Q: The target is cytochrome c5 from Legionellaceae, with this sequence: MRIHYTIYTLVFLLLQPVYAETHHPQEFLQSISGDKNEGKEIYNHFCVNCHASKPLIPLGAPRIGNEADWKVRLQQGMKVLFEHTNEGLNAMPPRGGCFECTDKQLKRAIKYMLPKQPKS

The starting design is a minibinder of 76 residues: LEDLRVKVAALRGLVAWPRMKGRQLEAAERAGKGSGPARARVAKLRAQVLTPEQMRRLEKELRRKERKVARLERAQ

In silico complex, binder last:
């Protein structure tokens, strides 16, 4: 009963694993700030698995560029659309999982997914 | 390579969040649904989880990208 394995176990656990690096998306997001493709880059990194035209996870999320999918959401206005993105909705995580995105970056990603709008 | 590392981090979050909601749902169902607030919490959690097939697809894609990152890191 003199085995000090609880001390060795604790030290071993402390030597475990910051190796499960959640990579630093903040550096990436800073690197694309102000880029004209900023919204596209955020979409491709955080949103595409559910919002693509043929999504990996078919949850009924509005598909990129699909007028019918987005029409109902757009009728509520951009403010409500952003609020739902920020808070999450059903299986969509808050902020689409991009907690390091700024509000402006999230809005640009949303605009990238909207159907193309006539500019005038 | 850095681009792919960010996509892996994003996918890890997309896997982790519904897993946590699934664990919360199991605990809430075991605690029982005798009250209105308890039933409402279960209903909310059920809307937040993924099916086992959806989880498998997400996890498969995560492993695919993790293997690609590992290959590229060895090649540098």
């Amino acid at each position: 009963m003199r085995i000090h394995y609880t001390i060795y176990t604790l030290v071993f656990l402390l030597l475990q694993p910051v190796y499960a690096e959640t990579h630093h998306p903040q550096e990436f997001l800073q690197s694309i700030s102000g880029d004209k493709n900023e919204g596209k880059e955020i979409y491709n990194h955080f949103c595409v698995n559910c919002h693509a035209s043929k999504p990996l996870i078919p949850l009924g999320a509005p598909r990129i560029g699909n007028e019918a999918d987005w029409k109902v959401r757009l009728q509520q206005g951009m403010k409500v659309l952003f609020e739902h993105t920020n808070e999450g909705l059903n299986a969509m995580p808050p902020r689409g999982g991009c907690f390091e995105c700024t509000d402006k970056q999230l809005k640009r990603a949303i605009k990238y997914m909207l159907p193309k709008q006539p500019k005038s | 390579l850095e681009d792919l590392r960010v996509k892996v981090a994003a996918l890890r979050g997309l896997v982790a969040w519904p897993r946590m909601k699934g664990r919360q749902l199991e605990a809430a169902e075991r605690a029982g649904k005798g009250s209105g607030p308890a039933r409402a919490r279960v209903a909310k959690l059920r809307a937040q989880v993924l099916t086992p097939e959806q989880m498998r697809r997400l996890e498969k894609e995560l492993r695919r990208k993790e293997r690609k990152v590992a290959r590229l890191e060895r090649a540098q």

How does it sit on the target?

A: All structures and outcomes here are computed predictions, plausible but untested by experiment. The binder's first helix lies against target Phe28, His45 and Phe46 and reaches Pro93 and Pro94. In its second helix, Ala47 makes a backbone-to-backbone hydrogen bond with target Ala91. The following loop and third helix cover the target loop that carries Leu56, Ile57 and Leu59. This design is our baseline until a superior variant replaces it.

Q: What happens with Gln54 to His, in the binder's third helix?

A: The variant is superior by the score and becomes the baseline. Gln54 rests against target Ile57 alone, whereas histidine also reaches Pro58 and Leu59. Its flat ring probably offers this nonpolar loop a broader surface.

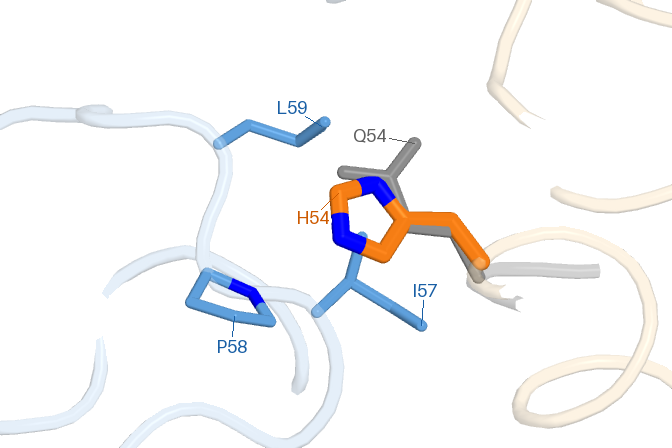
Gln54 to His, with the old side chain in gray, the new one in orange, and target Ile57, Pro58 and Leu59 in blue. These views use one predicted model apiece and draw its polar contacts as dashes; only those that persist from model to model count as bonds in the text.

Q: And Ala10 to Leu, in the first helix?

A: By the score it is far inferior, so alanine stays. The methyl group of Ala10 sits against target Phe46, while with leucine the binder cannot be placed reliably. A plausible inference is that the branched side chain has too little room.

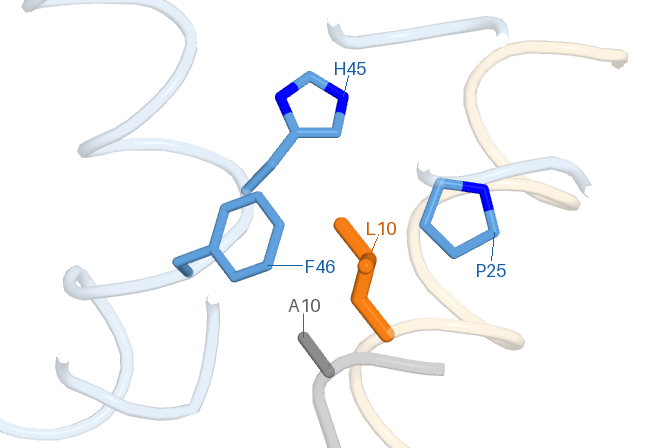
Ala10 to Leu, shown with target Pro25, His45 and Phe46.

Q: How does Lys7 to Asn fare, in the same helix?

A: It scores about level with the baseline and is not kept. Lys7 leans on target His45, and asparagine hydrogen-bonds to that residue instead. The two interactions appear to be of similar value.

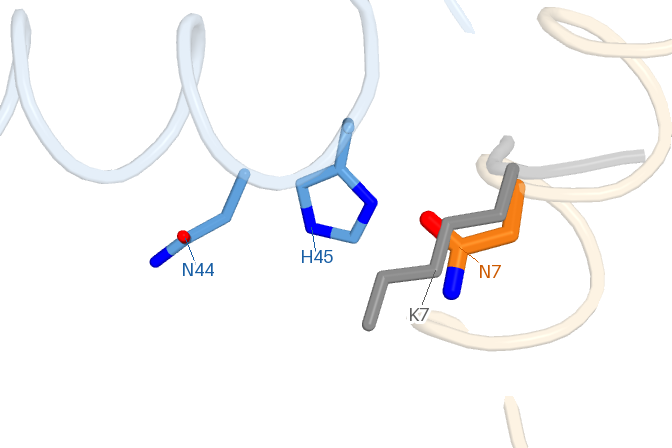
Lys7 to Asn beside target Asn44 and His45.

Q: What about Gln48 to Leu, in the second helix?

A: This mutation is markedly inferior by the score and is dropped. Either side chain touches target Asn90, but binder Ala47 loses its contact with Asn90, and binder Arg57 loses one with target Ile57. Replacing the polar amide may shift how the binder sits, though the contact at position 48 does not itself explain the result.

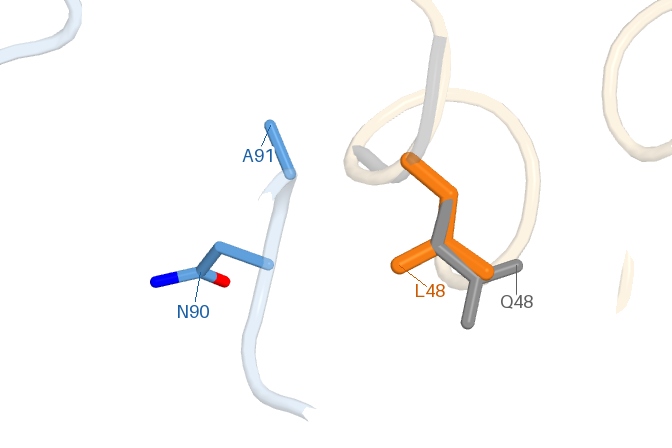
Gln48 to Leu, with target Asn90 and Ala91.

Q: What does Asp3 to Ser do, near the start of the first helix?

A: It gives a design superior by the score, so Ser3 joins His54 in the baseline. Asp3 touches and hydrogen-bonds to target His45, but its negative charge lies close to that of target Glu41. The small, neutral serine gives up some contact and retains a hydrogen bond to His45. Relief of the repulsion is the likely benefit.

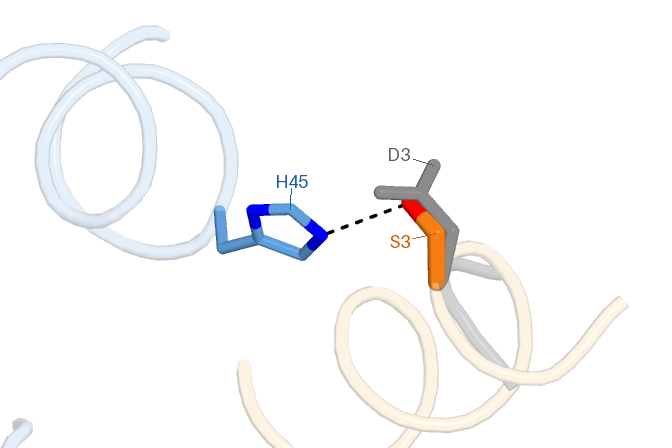
Asp3 to Ser next to target His45.

Q: And Ser3 to Glu?

A: That is inferior by the score, and serine remains. Glutamate touches target His45 without the hydrogen bond and puts a negative charge back near target Glu41. This supports the idea that an acidic side chain suits the spot poorly.

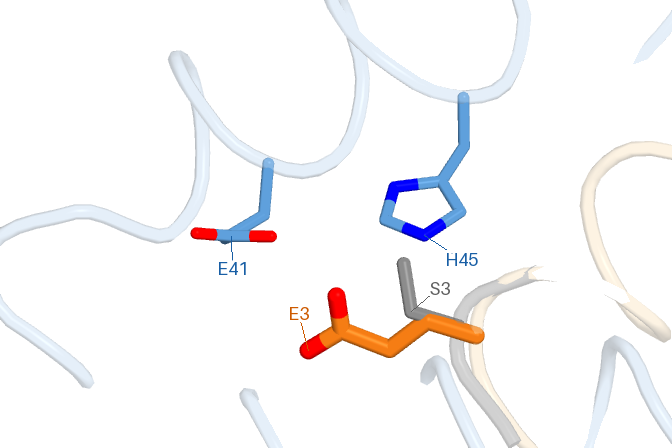
Ser3 to Glu, with target Glu41 and His45.

Q: How does Ala10 to Leu fare with Ser3 in place?

A: Again it is far inferior by the score and is discarded. Where alanine fits against target Phe46, leucine leaves no trustworthy arrangement of the complex, so there are no new contacts to interpret.

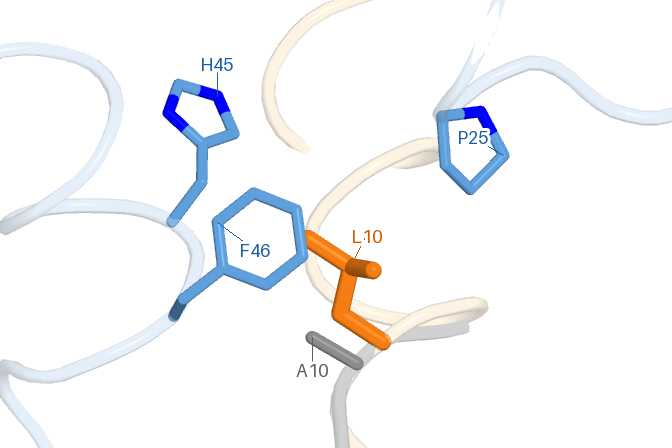
Ala10 to Leu near target Pro25, His45 and Phe46.

Q: What comes of Val6 to Arg, in the first helix?

A: The score ranks it far inferior, and valine stays. Val6 nestles among target Phe28, His45 and Phe46, of which arginine retains only Phe28. Binder Ser3 also exchanges its hydrogen bond to His45 for one involving backbone. A compact nonpolar group seems to suit this cluster of rings much better than a long, charged one.

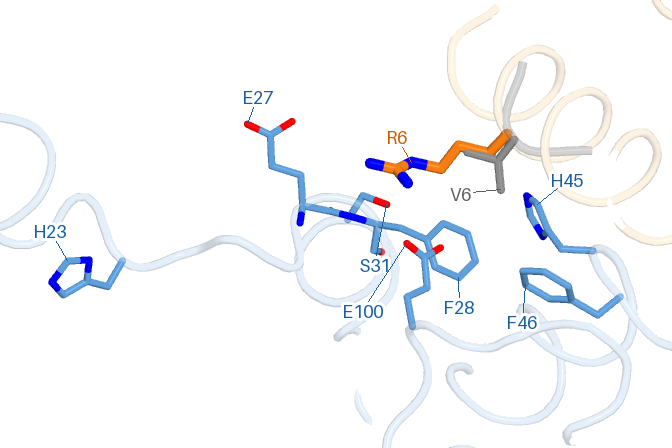
Val6 to Arg among target residues including Phe28, His45 and Phe46.

Q: What about Ala10 to Met?

A: It is inferior by the score and is not adopted. Methionine keeps the contact with target Phe46 and extends to Gly97, while binder Ser3 gains contact with target His45. The extra contacts do not explain the decline. Methionine's flexibility may allow a fit that leucine cannot find, but both results suggest that this site prefers a small residue.

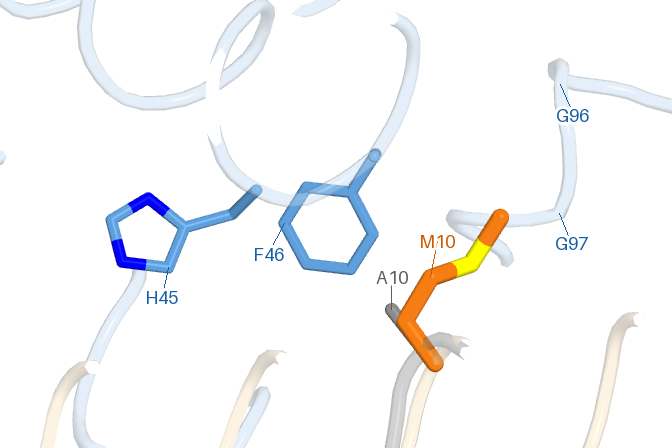
Ala10 to Met, with target His45, Phe46, Gly96 and Gly97.

Q: And Leu58 to Val, in the third helix?

A: The score is essentially unchanged, and the baseline keeps leucine. Both side chains meet target Ile57, and in the variant binder Ser3 also rests against target His45. A shorter nonpolar group is apparently enough here.

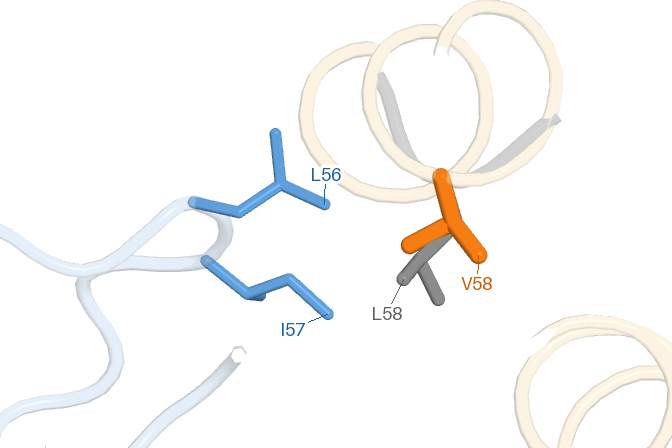
Leu58 to Val beside target Leu56 and Ile57.

Q: What does Trp17 to Leu do, in the first helix?

A: The variant is inferior by a wide margin on the score, so tryptophan is retained. Its broad ring spans target Pro93 and Pro94, whereas leucine reaches only Pro93. Binder Leu11 gains contacts with target Asn49 and Leu56, and binder Leu14 with target Ile57. Meanwhile, binder His54 leaves Ile57, and binder Ala47 and Arg57 lose their hydrogen bonds to the target backbone at Ala91 and Leu56, respectively. Aromatic rings stack well on prolines, and this one may hold the whole binder in register.

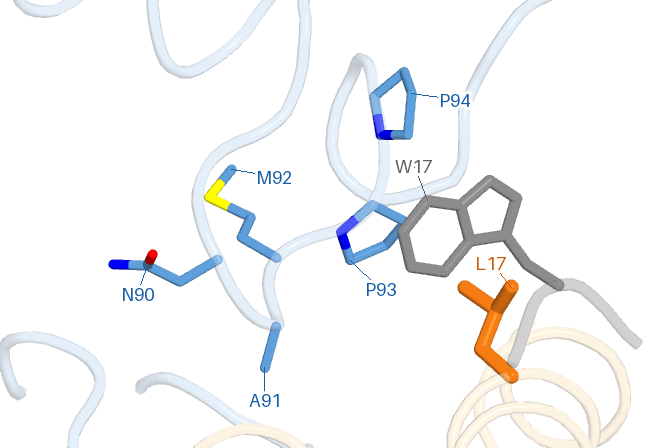
Trp17 to Leu along the target stretch from Asn90 to Pro94.

Q: And Pro18 to Tyr, at the neighboring position?

A: Superior by the score, this variant becomes the baseline. Pro18 has no consistent contact with the target, while tyrosine hydrogen-bonds to the backbone of target Ala91. That bond may account for the gain, although removing a proline from a helix could also help.

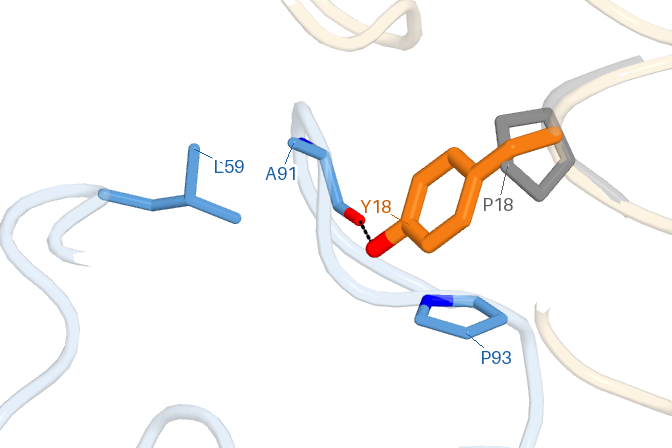
Pro18 to Tyr, with target Leu59, Ala91 and Pro93.

Q: How does Lys44 to Thr fare, in the second helix?

A: It roughly ties with the baseline and is not carried forward. Neither residue makes lasting contact with the target. Elsewhere, binder Arg5 meets target His23 and binder Ala47 meets target Asn90, with no evident benefit.

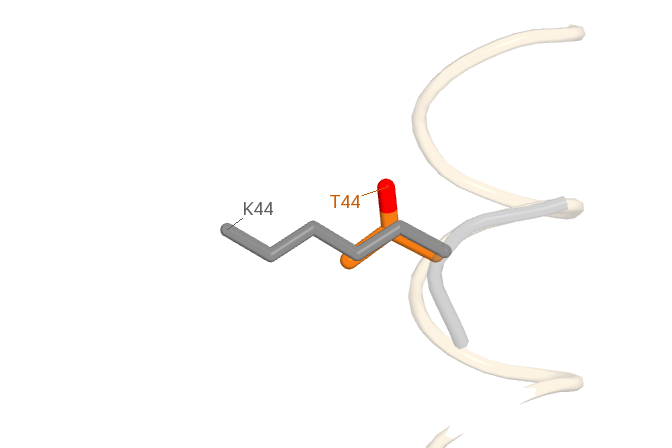
Lys44 to Thr, with no target residue near enough to draw.

Q: What about His54 to Leu?

A: The two are comparable by the score, and histidine stays. In the current baseline, His54 touches target Ile57 and Pro58, while leucine touches only Pro58. Leucine's nonpolar surface may make up for the narrower contact, so a ring does not appear essential.

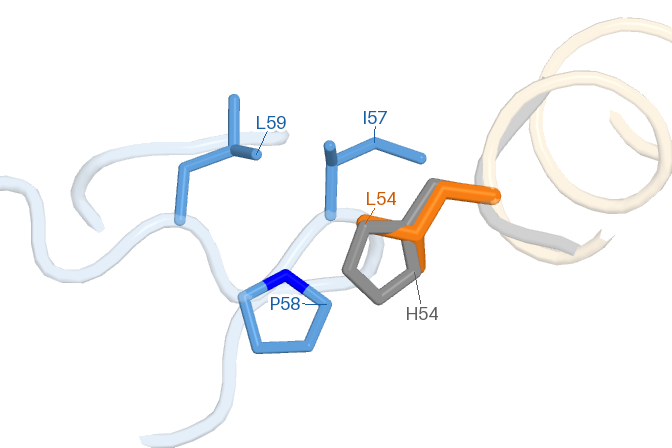
His54 to Leu near target Ile57, Pro58 and Leu59, with the old binder overlaid on the new pose.

Q: And Arg57 to Leu, in the third helix?

A: The score hardly moves, so the baseline stands. Arg57 lies against target Leu56 and hydrogen-bonds to its backbone, whereas leucine only grazes Leu56 and Ile57. The arginine's interactions seem to contribute little overall.

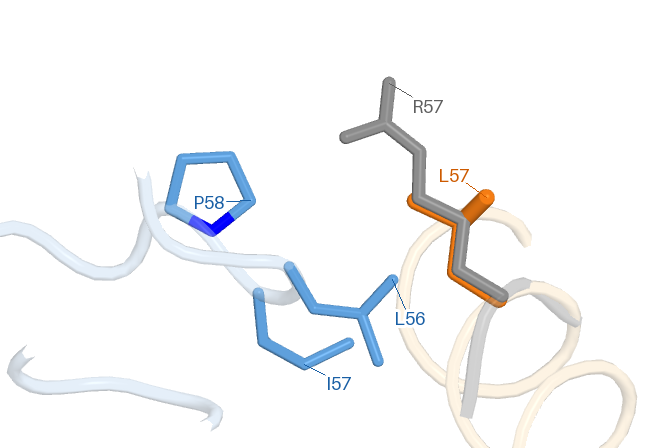
Arg57 to Leu, with target Leu56, Ile57 and Pro58.

Q: What does Val6 to Arg do now that Tyr18 is present?

A: It is inferior by the score and is set aside. Arginine again holds target Phe28 but loses His45 and Phe46, and binder Ser3 loses its hydrogen bond to His45. The penalty is smaller on this baseline, but the likely cause is the same poor fit among the rings.

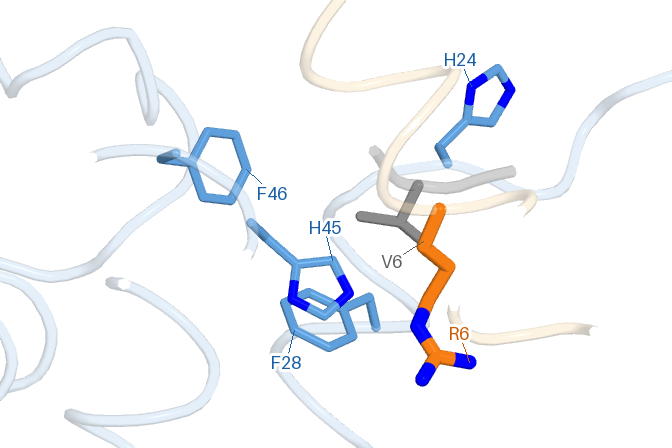
Val6 to Arg, with target His24, Phe28, His45 and Phe46.

Q: What happens with Arg57 to Trp?

A: It is on a par with the baseline and is not kept. Tryptophan settles against target Pro58, giving up arginine's contact and hydrogen bond with target Leu56. The position evidently has room for a large ring but gains nothing clear from it.

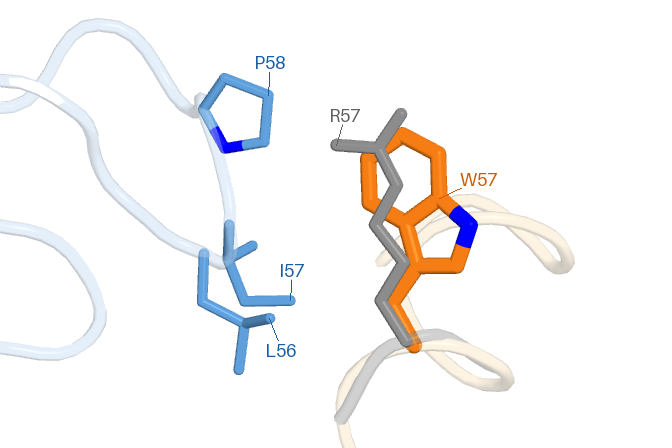
Arg57 to Trp beside target Leu56, Ile57 and Pro58.

Q: And Arg57 to Lys?

A: There is no appreciable change in the score, and arginine remains. Lysine preserves the positive charge but lacks the hydrogen bond, merely brushing target Leu56 and Ile57. Together with leucine and tryptophan, it suggests that neither the charge nor that bond is required.

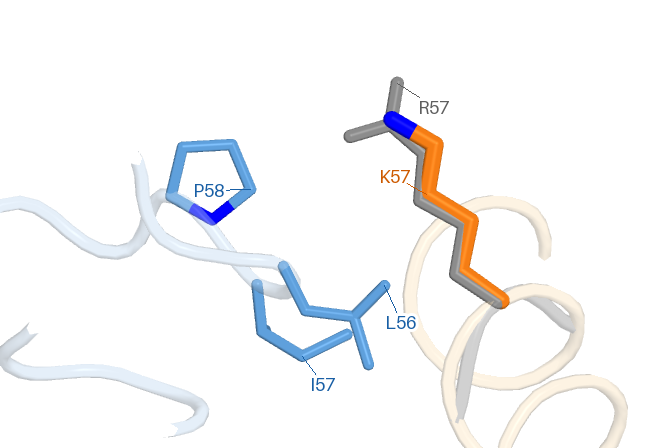
Arg57 to Lys, shown with target Leu56, Ile57 and Pro58.

Q: Which design comes out best overall?

A: The one combining Asp3 to Ser, Pro18 to Tyr and Gln54 to His. It is far superior to the starting design by the score, and its interface is predicted with confidence. Its sequence is: LESLRVKVAALRGLVAWYRMKGRQLEAAERAGKGSGPARARVAKLRAQVLTPEHMRRLEKELRRKERKVARLERAQ

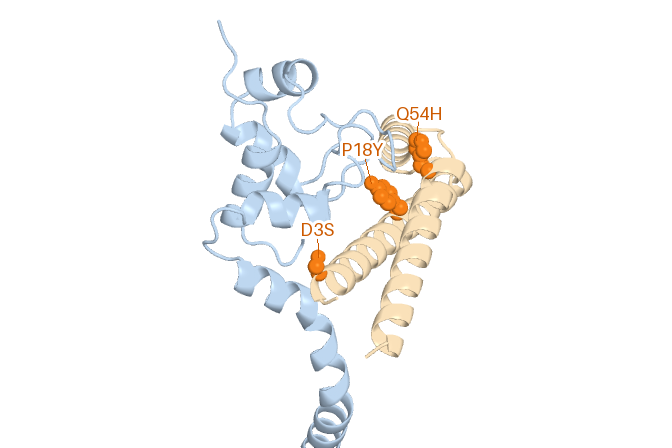
The final complex, with the target in pale blue, the binder in pale orange, and the changed side chains Ser3, Tyr18 and His54 as orange spheres.

Q: So what does this target want from a binder?

A: The predictions favor a closely fitted first helix. That means a compact nonpolar residue such as Val6 among target Phe28, His45 and Phe46, a small Ala10 against Phe46, and a broad aromatic Trp17 across target Pro93 and Pro94. They also favor a neutral hydrogen-bonding residue at binder position 3 for target His45, and a tyrosine at 18 that reaches the backbone of target Ala91.

Along the target loop from Leu56 to Leu59, the predictions allow more freedom. Histidine or leucine serves at binder position 54, leucine or valine at 58, and quite varied side chains at 57. What they disfavor is an acid at binder position 3 near target Glu41, arginine at 6, added bulk at 10, and leucine in place of either Trp17 or Gln48.